Mutational analysis of a nanobody designed against Csx14

The target was the archaeal CRISPR-associated protein Csx14.

Target sequence: MTYLIACLSTGKGTWGHVSRLIKSEDWEKVFLITNEFGKERFSPDKDTRLVLVPNKLHINKMVELIKEQLKNQIDDTQVAVNFVSGTGKEHMALVSALLKMGLALRFVYMDDDKWIEL

Starting nanobody sequence: DVQLVESGGGLVQPGGSLRLSCAASGFTSSLEAIGWFRQAPGKEREFIGAIMIGLGVAYYAISERGRFTISRDNSKNTLYLQMNSLRPEDTAVYYCAAPRDLSDFLEPPSVYDYWGQGTLVTVSS

Here is the predicted structure of the unmutated complex.
């Protein structure tokens, strides 16, 4: 099964998209990238992993925090990603971190009731 | 159609704890979130928090962070609100509610389509 990494922070209506994407497949593990807002408001259950990346930080520090929190968590050469939620800065940091970890990126998107790969 | 039924309300002393239940029935497989609200006499309905079912994440109003916990049982048909360190100001009718669609704005009551009848919690000596 494939690992999924998605942002969960900002954007009107984006949480529903991410929620349906997570429900649409039996992902190996799901990591949700979030920021200070999510740190204060979100409480994950045992099956969901939050990756906390403050968006006030310099982007190089955000990249390092993502790499540190994902270290040894992905036993694969590729990962599925979804960027409908989150800021451009968060997306830049995440893409950079994953590529520096040597991972190929598969972009997935929720199309109605099923996901597609772009 | 979705039906929501709260239970577990009652009289409790200040500093006490109480666990409320929200039983969901009907087309519950389509639900993406269930939230808790309360309404004290003469006040507007106040958001407490919600569980975002597909995401596996509980989302809380910042003011309620720490004393109240939202969880669900293994069957996933019943949600709980655990309330600790209760104060007289927590006296209210407590409602569970569900939106038809998950949005990023879970705090306004207007985004919720299905409502329970409410259960009364009284915190008094």
């Amino acid at each position: 099964m494939t690992y999924l990494i998605a942002c969960l922070s900002t954007g009107k209506g984006t949480w529903g998209h991410v929620s349906r994407l997570i429900k649409s497949e039996d992902w190996e593990k799901v990591f949700l990238i979030t920021n200070e807002f999510g740190k204060e408001r979100f409480s994950p259950d045992k099956d969901t992993r939050l990756v906390l990346v403050p968006n006030k930080l310099h982007i190089n520090k955000m990249v390092e925090l993502i790499k540190e929190q994902l270290k040894n968590q992905i036993d694969d050469t590729q990962v599925a990603v979804n960027f409908v939620s989150g800021t451009g800065k968060e997306h830049m940091a995440l893409v950079s971190a994953l590529l520096k970890m040597g991972l190929a990126l598969r972009f997935v998107y929720m199309d109605d009731d099923k996901w597609i790969e772009l | 159609d979705v039906q929501l039924v709260e239970s577990g309300g009652g009289l409790v002393q200040p500093g006490g704890s109480l666990r409320l239940s929200c039983a969901a029935s009907g087309f519950t497989s389509s639900l993406e979130a269930i939230g808790w609200f309360r309404q004290a006499p003469g006040k507007e309905r106040e958001f407490i928090g919600a569980i975002m079912i597909g995401l596996g994440v509980a989302y809380y109003a910042i003011s309620e962070r720490g004393r109240f916990t939202i969880s669900r049982d293994n069957s996933k048909n019943t949600l709980y609100l655990q309330m600790n360190s209760l104060r007289p100001e927590d006296t209210a009718v407590y409602y569970c509610a569900a939106p038809r669609d998950l949005s990023d704005f879970l705090e306004p009551p207007s985004v919720y389509d299905y409502w329970g009848q409410g259960t009364l919690v009284t915190v008094s000596s």

All structures and binding effects described here were predicted by computation, and none was measured.

1. The mutant p.Glu32Asp + p.Tyr59Trp + p.Leu102Ser was a far poorer predicted binder than the starting design, which remained the incumbent. Originally, Glu32 (CDR1) formed a salt bridge with target Arg20, Tyr59 (CDR2) lay against target Phe37, Arg41 and Phe42, and Leu102 (CDR3) covered target Trp15 and Gly16. The mutant could not be placed reliably, and the shorter acid, larger ring or lost hydrophobic surface could each have been responsible.

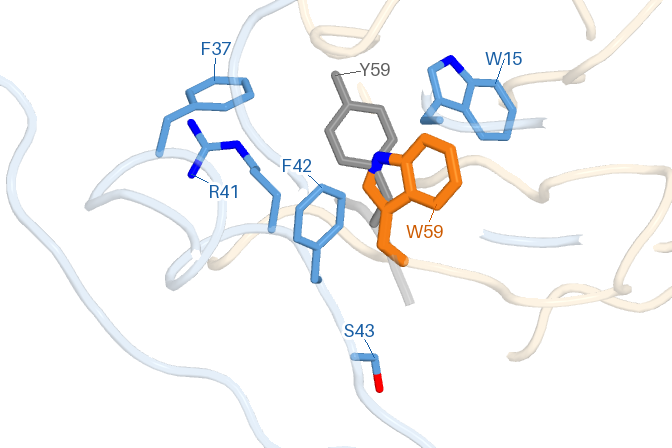
Close-up of p.Tyr59Trp, with the old side chain in gray, the new one in orange and target Trp15, Phe37, Arg41, Phe42 and Ser43 in blue. Only one of the repeated predictions is pictured each time, with dashes for its possible hydrogen bonds; the text follows the consensus of the predictions, so the two can differ.

2. Combining p.Gly54Leu + p.Tyr59His + p.Glu107Lys gave a much poorer predicted binder, with no dependable binding geometry. In the incumbent, Tyr59 hydrogen-bonded to target Arg41 and Glu107 (CDR3) paired with its charge, so a lysine may have introduced repulsion. Leucine also added bulk where Gly54 (CDR2) had grazed a target helix.

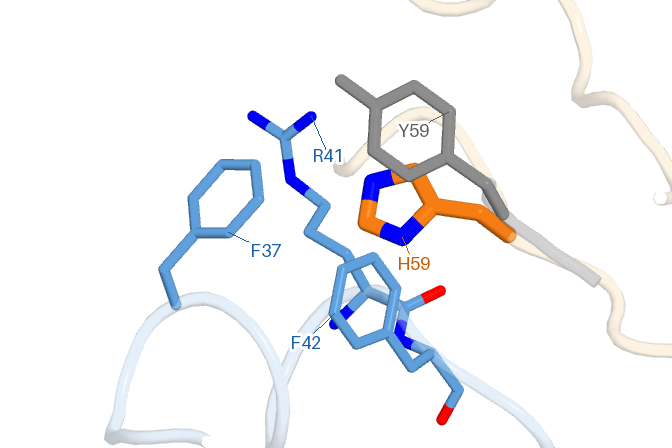
The p.Tyr59His mutation, overlaid on the incumbent's pose beside target Phe37, Arg41 and Phe42.

3. The single mutant p.Phe105Asp was a comparable predicted binder and was not retained. Phe105 in CDR3 had rested against target Lys12, whereas aspartate found no lasting partner despite its complementary charge. That aromatic contact therefore seemed to contribute little.

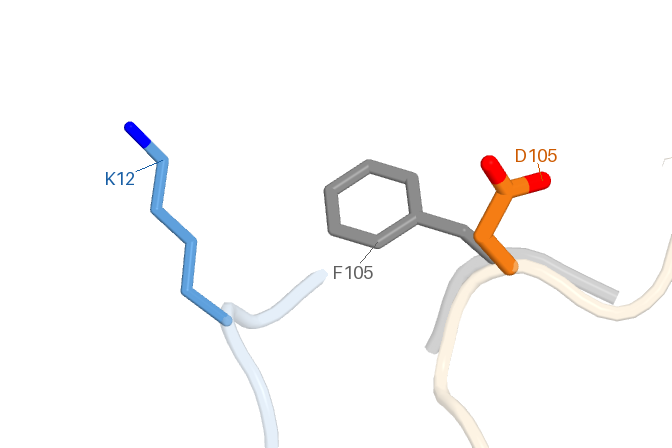
The p.Phe105Asp mutation and target Lys12.

4. The mutant p.Val57Ile + p.Ala58Gln + p.Asp101Arg was a far better predicted binder and became the incumbent. In CDR2, the larger Ile57 kept valine's contact with target Phe42 and also reached Thr48, while Gln58 preserved the backbone pairing with target Ser43 and added packing against it. Fuller packing may explain the gain, although no mutation was isolated. In CDR3, Arg101 replaced an unengaged aspartate and put a like charge near target Arg20, which offered no obvious advantage.

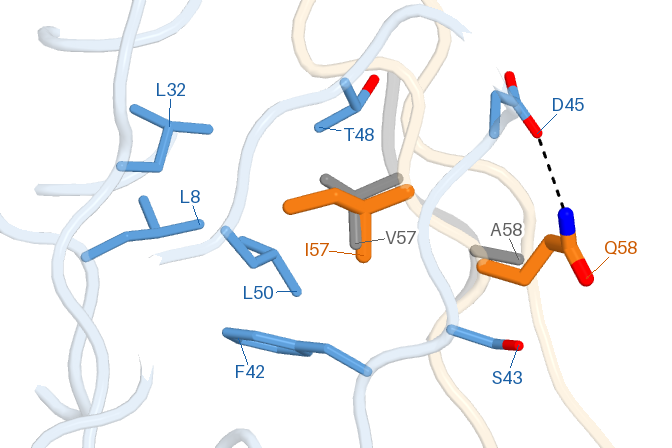
The p.Val57Ile + p.Ala58Gln mutations among target residues including Phe42, Ser43, Asp45 and Thr48.

5. With p.Met52Glu + p.Leu55Asn + p.Phe105Trp, the nanobody was a far poorer predicted binder, and its position became uncertain. In CDR2, Met52 had contacted target Trp15 and Phe42, and Leu55 had nestled against target Leu8, Val18 and Ser19. Polar replacements probably suited this largely hydrophobic surface badly, though an effect of the bulkier binder Trp105 could not be excluded.

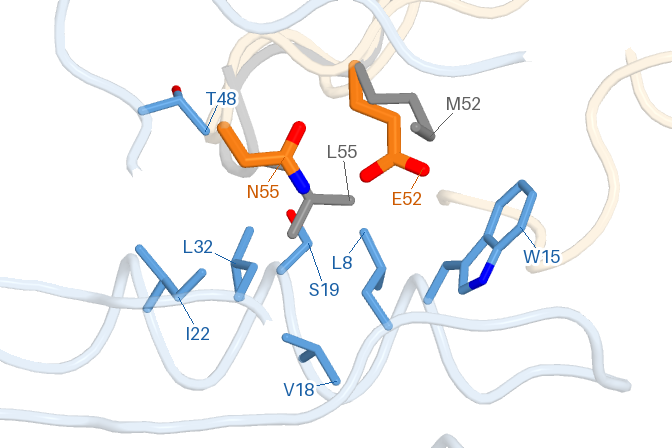
The p.Met52Glu + p.Leu55Asn mutations, overlaid on the incumbent's pose near target Leu8, Trp15, Val18 and Ser19.

6. The mutant p.Met52Leu + p.Leu55Arg + p.Gly56Ser was a much poorer predicted binder and yielded no trustworthy complex. Binder position 52 stayed hydrophobic but became branched, and Arg55 brought charge to a mostly nonpolar site. Serine added a side chain where the Gly56 backbone in CDR2 had bonded to target Asp45 and Thr48. Any of these might have disturbed the fit.

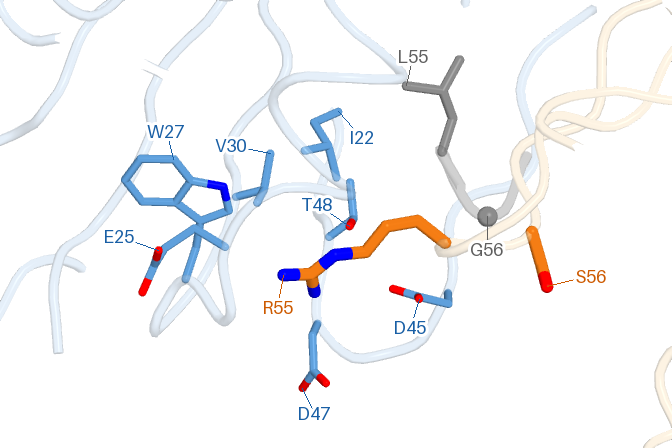
The p.Leu55Arg + p.Gly56Ser mutations with target residues including Ile22, Glu25, Asp45 and Thr48.

7. Introducing p.Gln58Ala + p.Arg101Ser + p.Pro108Leu produced neither a better nor a poorer predicted binder, and the incumbent stood. Ala58 lost the packing against target Ser43 but kept the backbone bond, Ser101 removed the like charge near target Arg20, and CDR3 position 108 remained unengaged. This pointed toward Ile57 as the source of the gain in mutant 4, although opposing effects could have cancelled here.

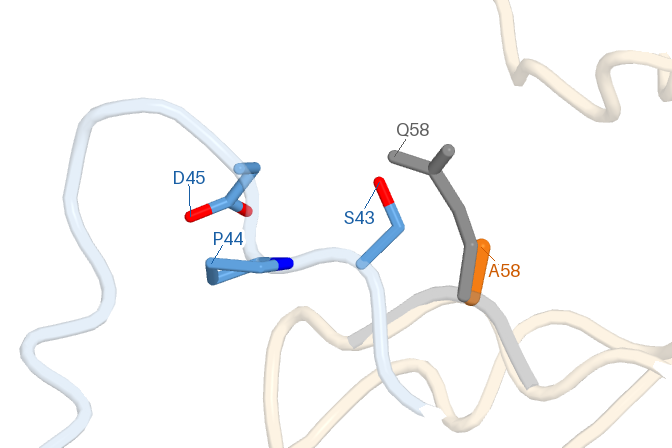
The p.Gln58Ala mutation beside target Ser43, Pro44 and Asp45.

8. The CDR1 mutant p.Leu31Phe was a similar predicted binder and was set aside. Both side chains merely brushed target Lys23, so the ring apparently had little to engage. Elsewhere, the binder's Ser29 backbone gained a hydrogen bond to target Lys23, while binder Asp104 lost one to the backbone of target Lys12.

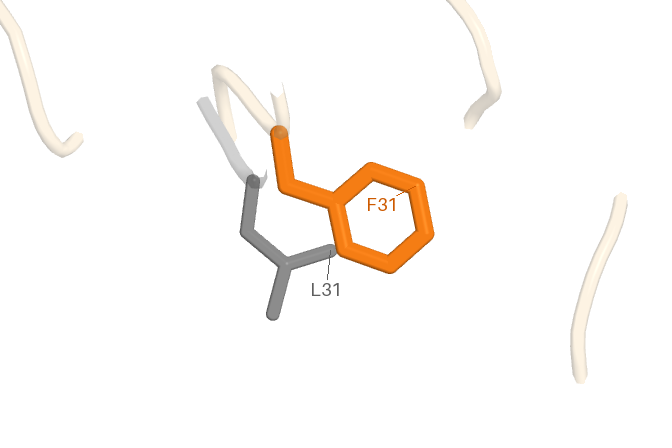
The p.Leu31Phe mutation, with no target residue near enough to be drawn.

9. On its own, p.Leu55His made a far poorer predicted binder. Histidine still contacted target Leu8, Val18 and Ser19 and even reached Ile22, and binder Gly54 gained a backbone bond to Ser19. However, the backbone bonds from binder positions 55 and 56 to the target's Asp45/Thr48 loop disappeared, as did the Phe105 contact with target Lys12. The rigid, more polar ring seemed to occupy leucine's site at the expense of the adjacent backbone pairing.

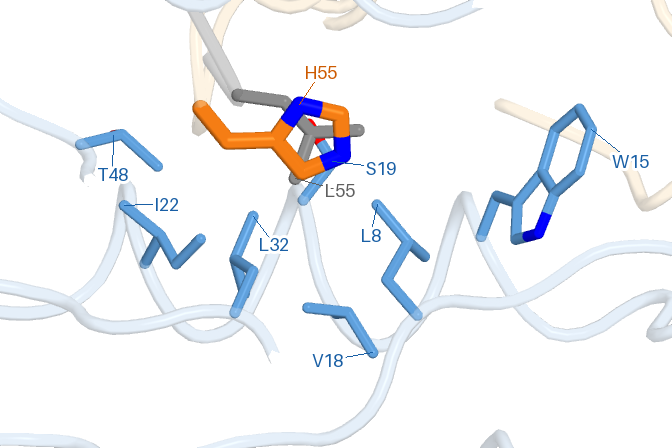
The p.Leu55His mutation among target residues including Leu8, Val18, Ser19, Ile22 and Thr48.

10. The single mutant p.Glu107Asp was a better predicted binder and was carried forward. The shorter acid retained the salt bridge with target Arg41. Framework Tyr60 gained a further backbone hydrogen bond to that arginine, while binder Phe105 left target Lys12. Aspartate may have held Arg41 in a position better suited to its other partners.

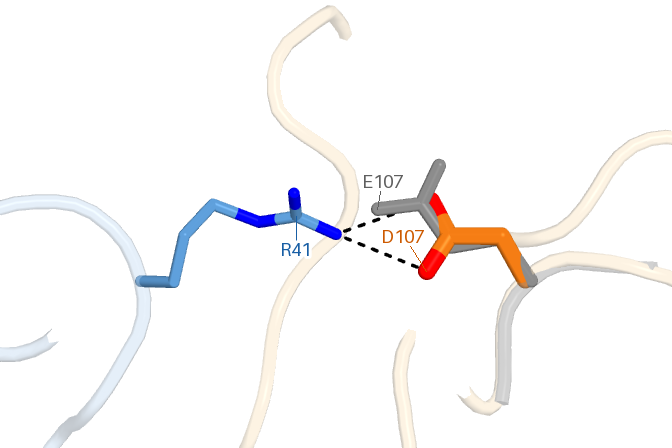
The p.Glu107Asp mutation and target Arg41.

11. Against the new incumbent, p.Met52Asn + p.Gln58Phe + p.Asp104Tyr was a far poorer predicted binder, with an unresolved binding mode. Asparagine shortened the hydrophobic side chain that had met target Trp15 and Phe42. Large rings replaced Gln58, which had hydrogen-bonded to target Asp45, and Asp104 (CDR3), which had bonded to the backbone of target Gly13. Lost packing, lost polar bonds and crowding were all plausible causes.

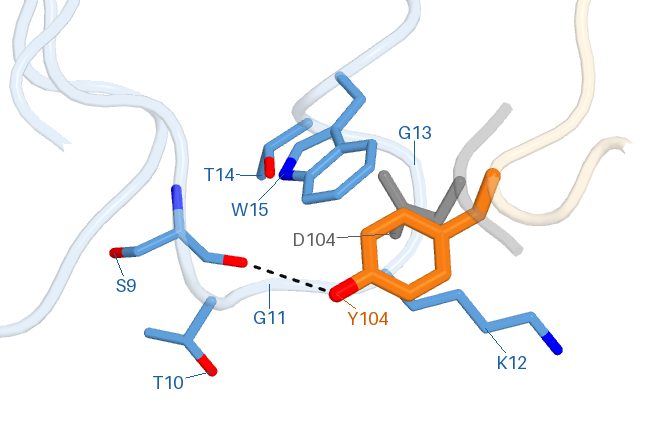
The p.Asp104Tyr mutation beside the target segment from Ser9 to Trp15.

12. The combination p.Leu31Ser + p.Gly56Glu + p.Leu102Gly was a much poorer predicted binder and could not be positioned with certainty. Binder Leu31 had been peripheral, making the other mutations likelier causes. Glu56 would have put an acid near target Asp45, and Gly102 removed the side chain covering target Trp15 and Gly16.

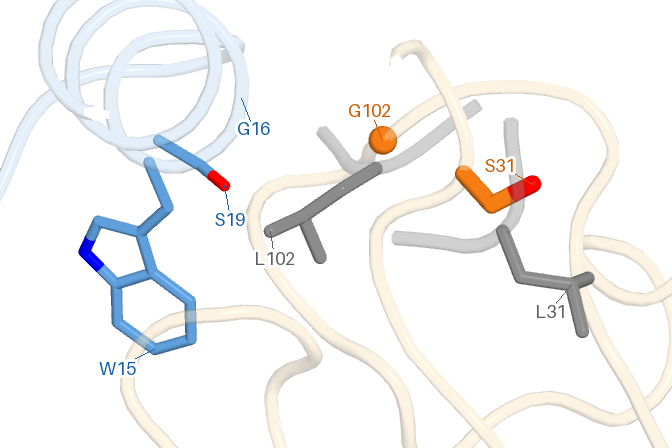
The p.Leu31Ser + p.Leu102Gly mutations, overlaid on the incumbent's pose with target Trp15, Gly16 and Ser19.

13. The mutant p.Gly56Ser + p.Tyr59Val + p.Phe105Tyr was a far poorer predicted binder. Ser56 kept glycine's backbone bonds. Val59 still touched target Arg41 and Phe42, but lost tyrosine's contacts with Trp15 and Phe37 and its hydrogen bond to Arg41. Binder Tyr105 also lacked the Phe37 contact that Phe105 had by then acquired, and Gln58 lost its packing against target Ser43 and its bond to Asp45. Uncovering the target's aromatic residues was a likely, though not isolated, cause.

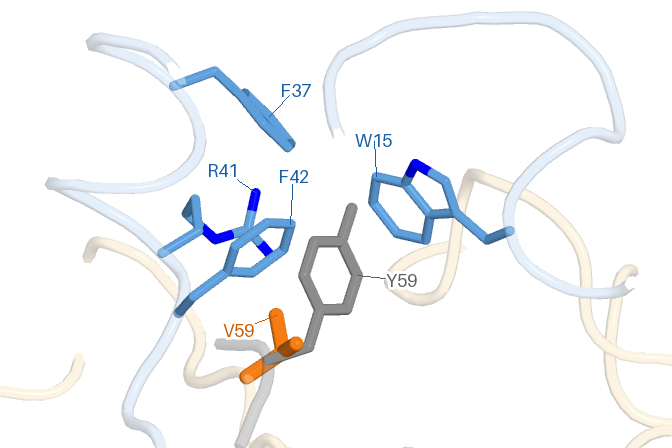
The p.Tyr59Val mutation with target Trp15, Phe37, Arg41 and Phe42.

14. The CDR2 mutant p.Ile51Arg + p.Gly54Ala + p.Ile57Leu was a better predicted binder and replaced the incumbent. Ile51 had made no persistent contact, whereas Arg51 formed a salt bridge with target Asp45, as did framework Arg72. Leu57 extended from target Phe42 to Pro44, Thr48 and Leu50, while Ala54, like glycine, only skimmed target Ser19, Ile22 and Lys23. Added charge pairing or packing may have outweighed losses that included the Leu55 backbone bond to target Thr48.

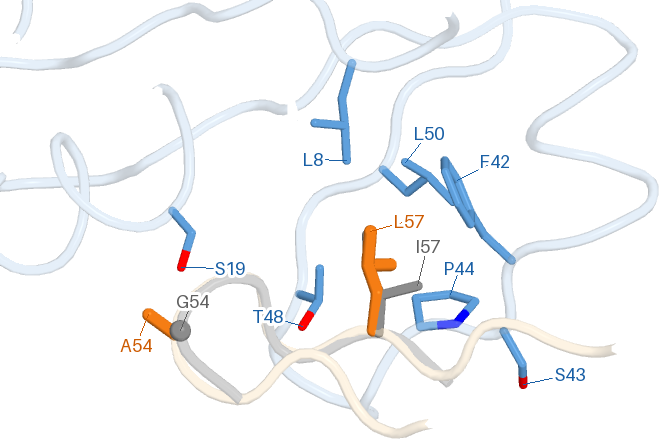
The p.Gly54Ala + p.Ile57Leu mutations among target residues including Ser19, Phe42, Pro44, Thr48 and Leu50.

15. Adding p.Leu55Tyr + p.Gly56Asn + p.Asp104Val gave a much poorer predicted binder, for which no reliable complex emerged. Tyrosine may have fitted badly in leucine's site by target Leu8 and Val18, and asparagine may have crowded the target's Asp45 loop. The valine side chain could not reproduce the Asp104 hydrogen bond to target Gly13.

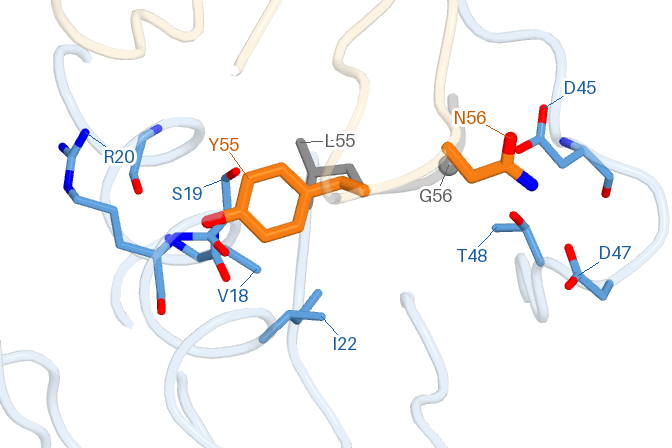
The p.Leu55Tyr + p.Gly56Asn mutations, overlaid on the incumbent's pose near target Val18, Ser19, Ile22, Asp45 and Thr48.

16. The mutant p.Ser30Gly + p.Glu32Asn + p.Gly56Leu was a far poorer predicted binder. In CDR1, Gly30 gave up a marginal contact with target Lys23, and neutral Asn32 lost both the salt bridge and the packing with target Arg20. Leu56 kept the backbone pairing with target Asp45 and leaned against it, but lost the bond to Thr48. These polar losses probably mattered more than the new packing of binder Ala54 against target Ser19 and Lys23.

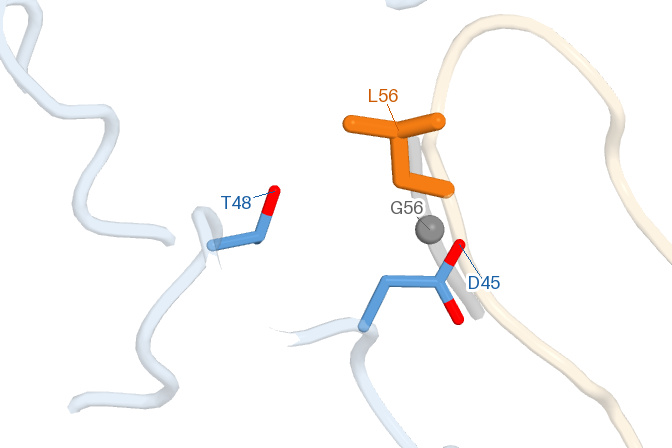
The p.Gly56Leu mutation beside target Asp45 and Thr48.

17. The reversion p.Leu57Ile gave a roughly equivalent predicted binder, and the incumbent was kept. Isoleucine retained only target Phe42, giving up Pro44, Thr48 and Leu50. Leucine's wider reach thus appeared dispensable, suggesting that the gain in mutant 14 came from Arg51, Ala54 or both.

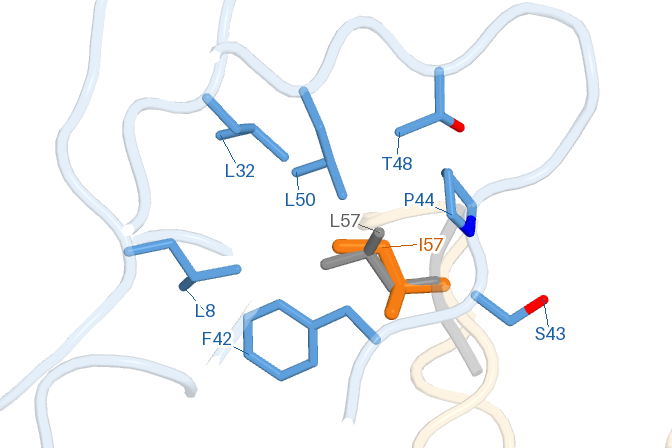
The p.Leu57Ile mutation among target residues including Phe42, Pro44, Thr48 and Leu50.

The best design overall was mutant 14, a far better predicted binder than the starting nanobody, from which it differed by p.Ile51Arg + p.Gly54Ala + p.Val57Leu + p.Ala58Gln + p.Asp101Arg + p.Glu107Asp.

Final sequence: DVQLVESGGGLVQPGGSLRLSCAASGFTSSLEAIGWFRQAPGKEREFIGARMIALGLQYYAISERGRFTISRDNSKNTLYLQMNSLRPEDTAVYYCAAPRRLSDFLDPPSVYDYWGQGTLVTVSS

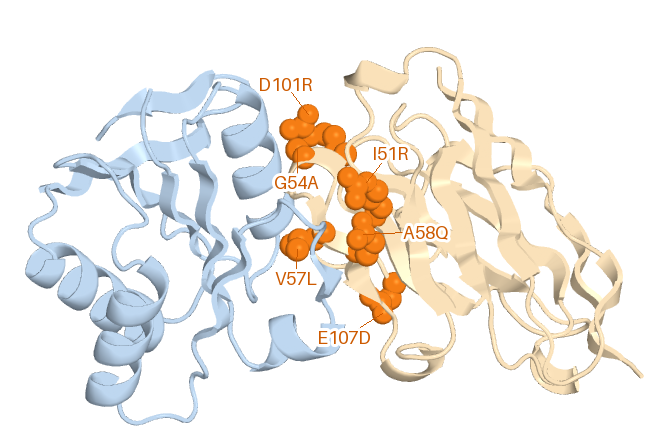
The final complex, with the target in pale blue, the binder in pale orange and side chains that differ from the start as orange spheres.

The predictions favored an interface carried by CDR2 and the adjoining framework, with the backbone of binder positions 56, 58 and 60 paired to target Asp45, Ser43 and Arg41. The clearest side-chain preferences, each tested alone, were for aliphatic Leu55 against target Leu8 and Val18 and for the short acid Asp107 against target Arg41. Leucine and isoleucine served about equally at binder position 57, over target Phe42.

On the weaker evidence of combined mutations, the predictions also favored hydrophobic Met52 and Leu102 and aromatic Tyr59 over the target's Trp15, Phe37 and Phe42 surface, along with glycine at binder position 56. The preferred polar partners were Glu32 for target Arg20, Asp104 for the target Gly13 backbone and possibly Arg51 for target Asp45. Binder positions 31 and 105 each tolerated the single mutation tried. The changes to avoid, as modelled, were polar, charged or aromatic residues at binder position 55, side chains at 56, removal of the interface acids and loss of cover over the target's aromatic residues.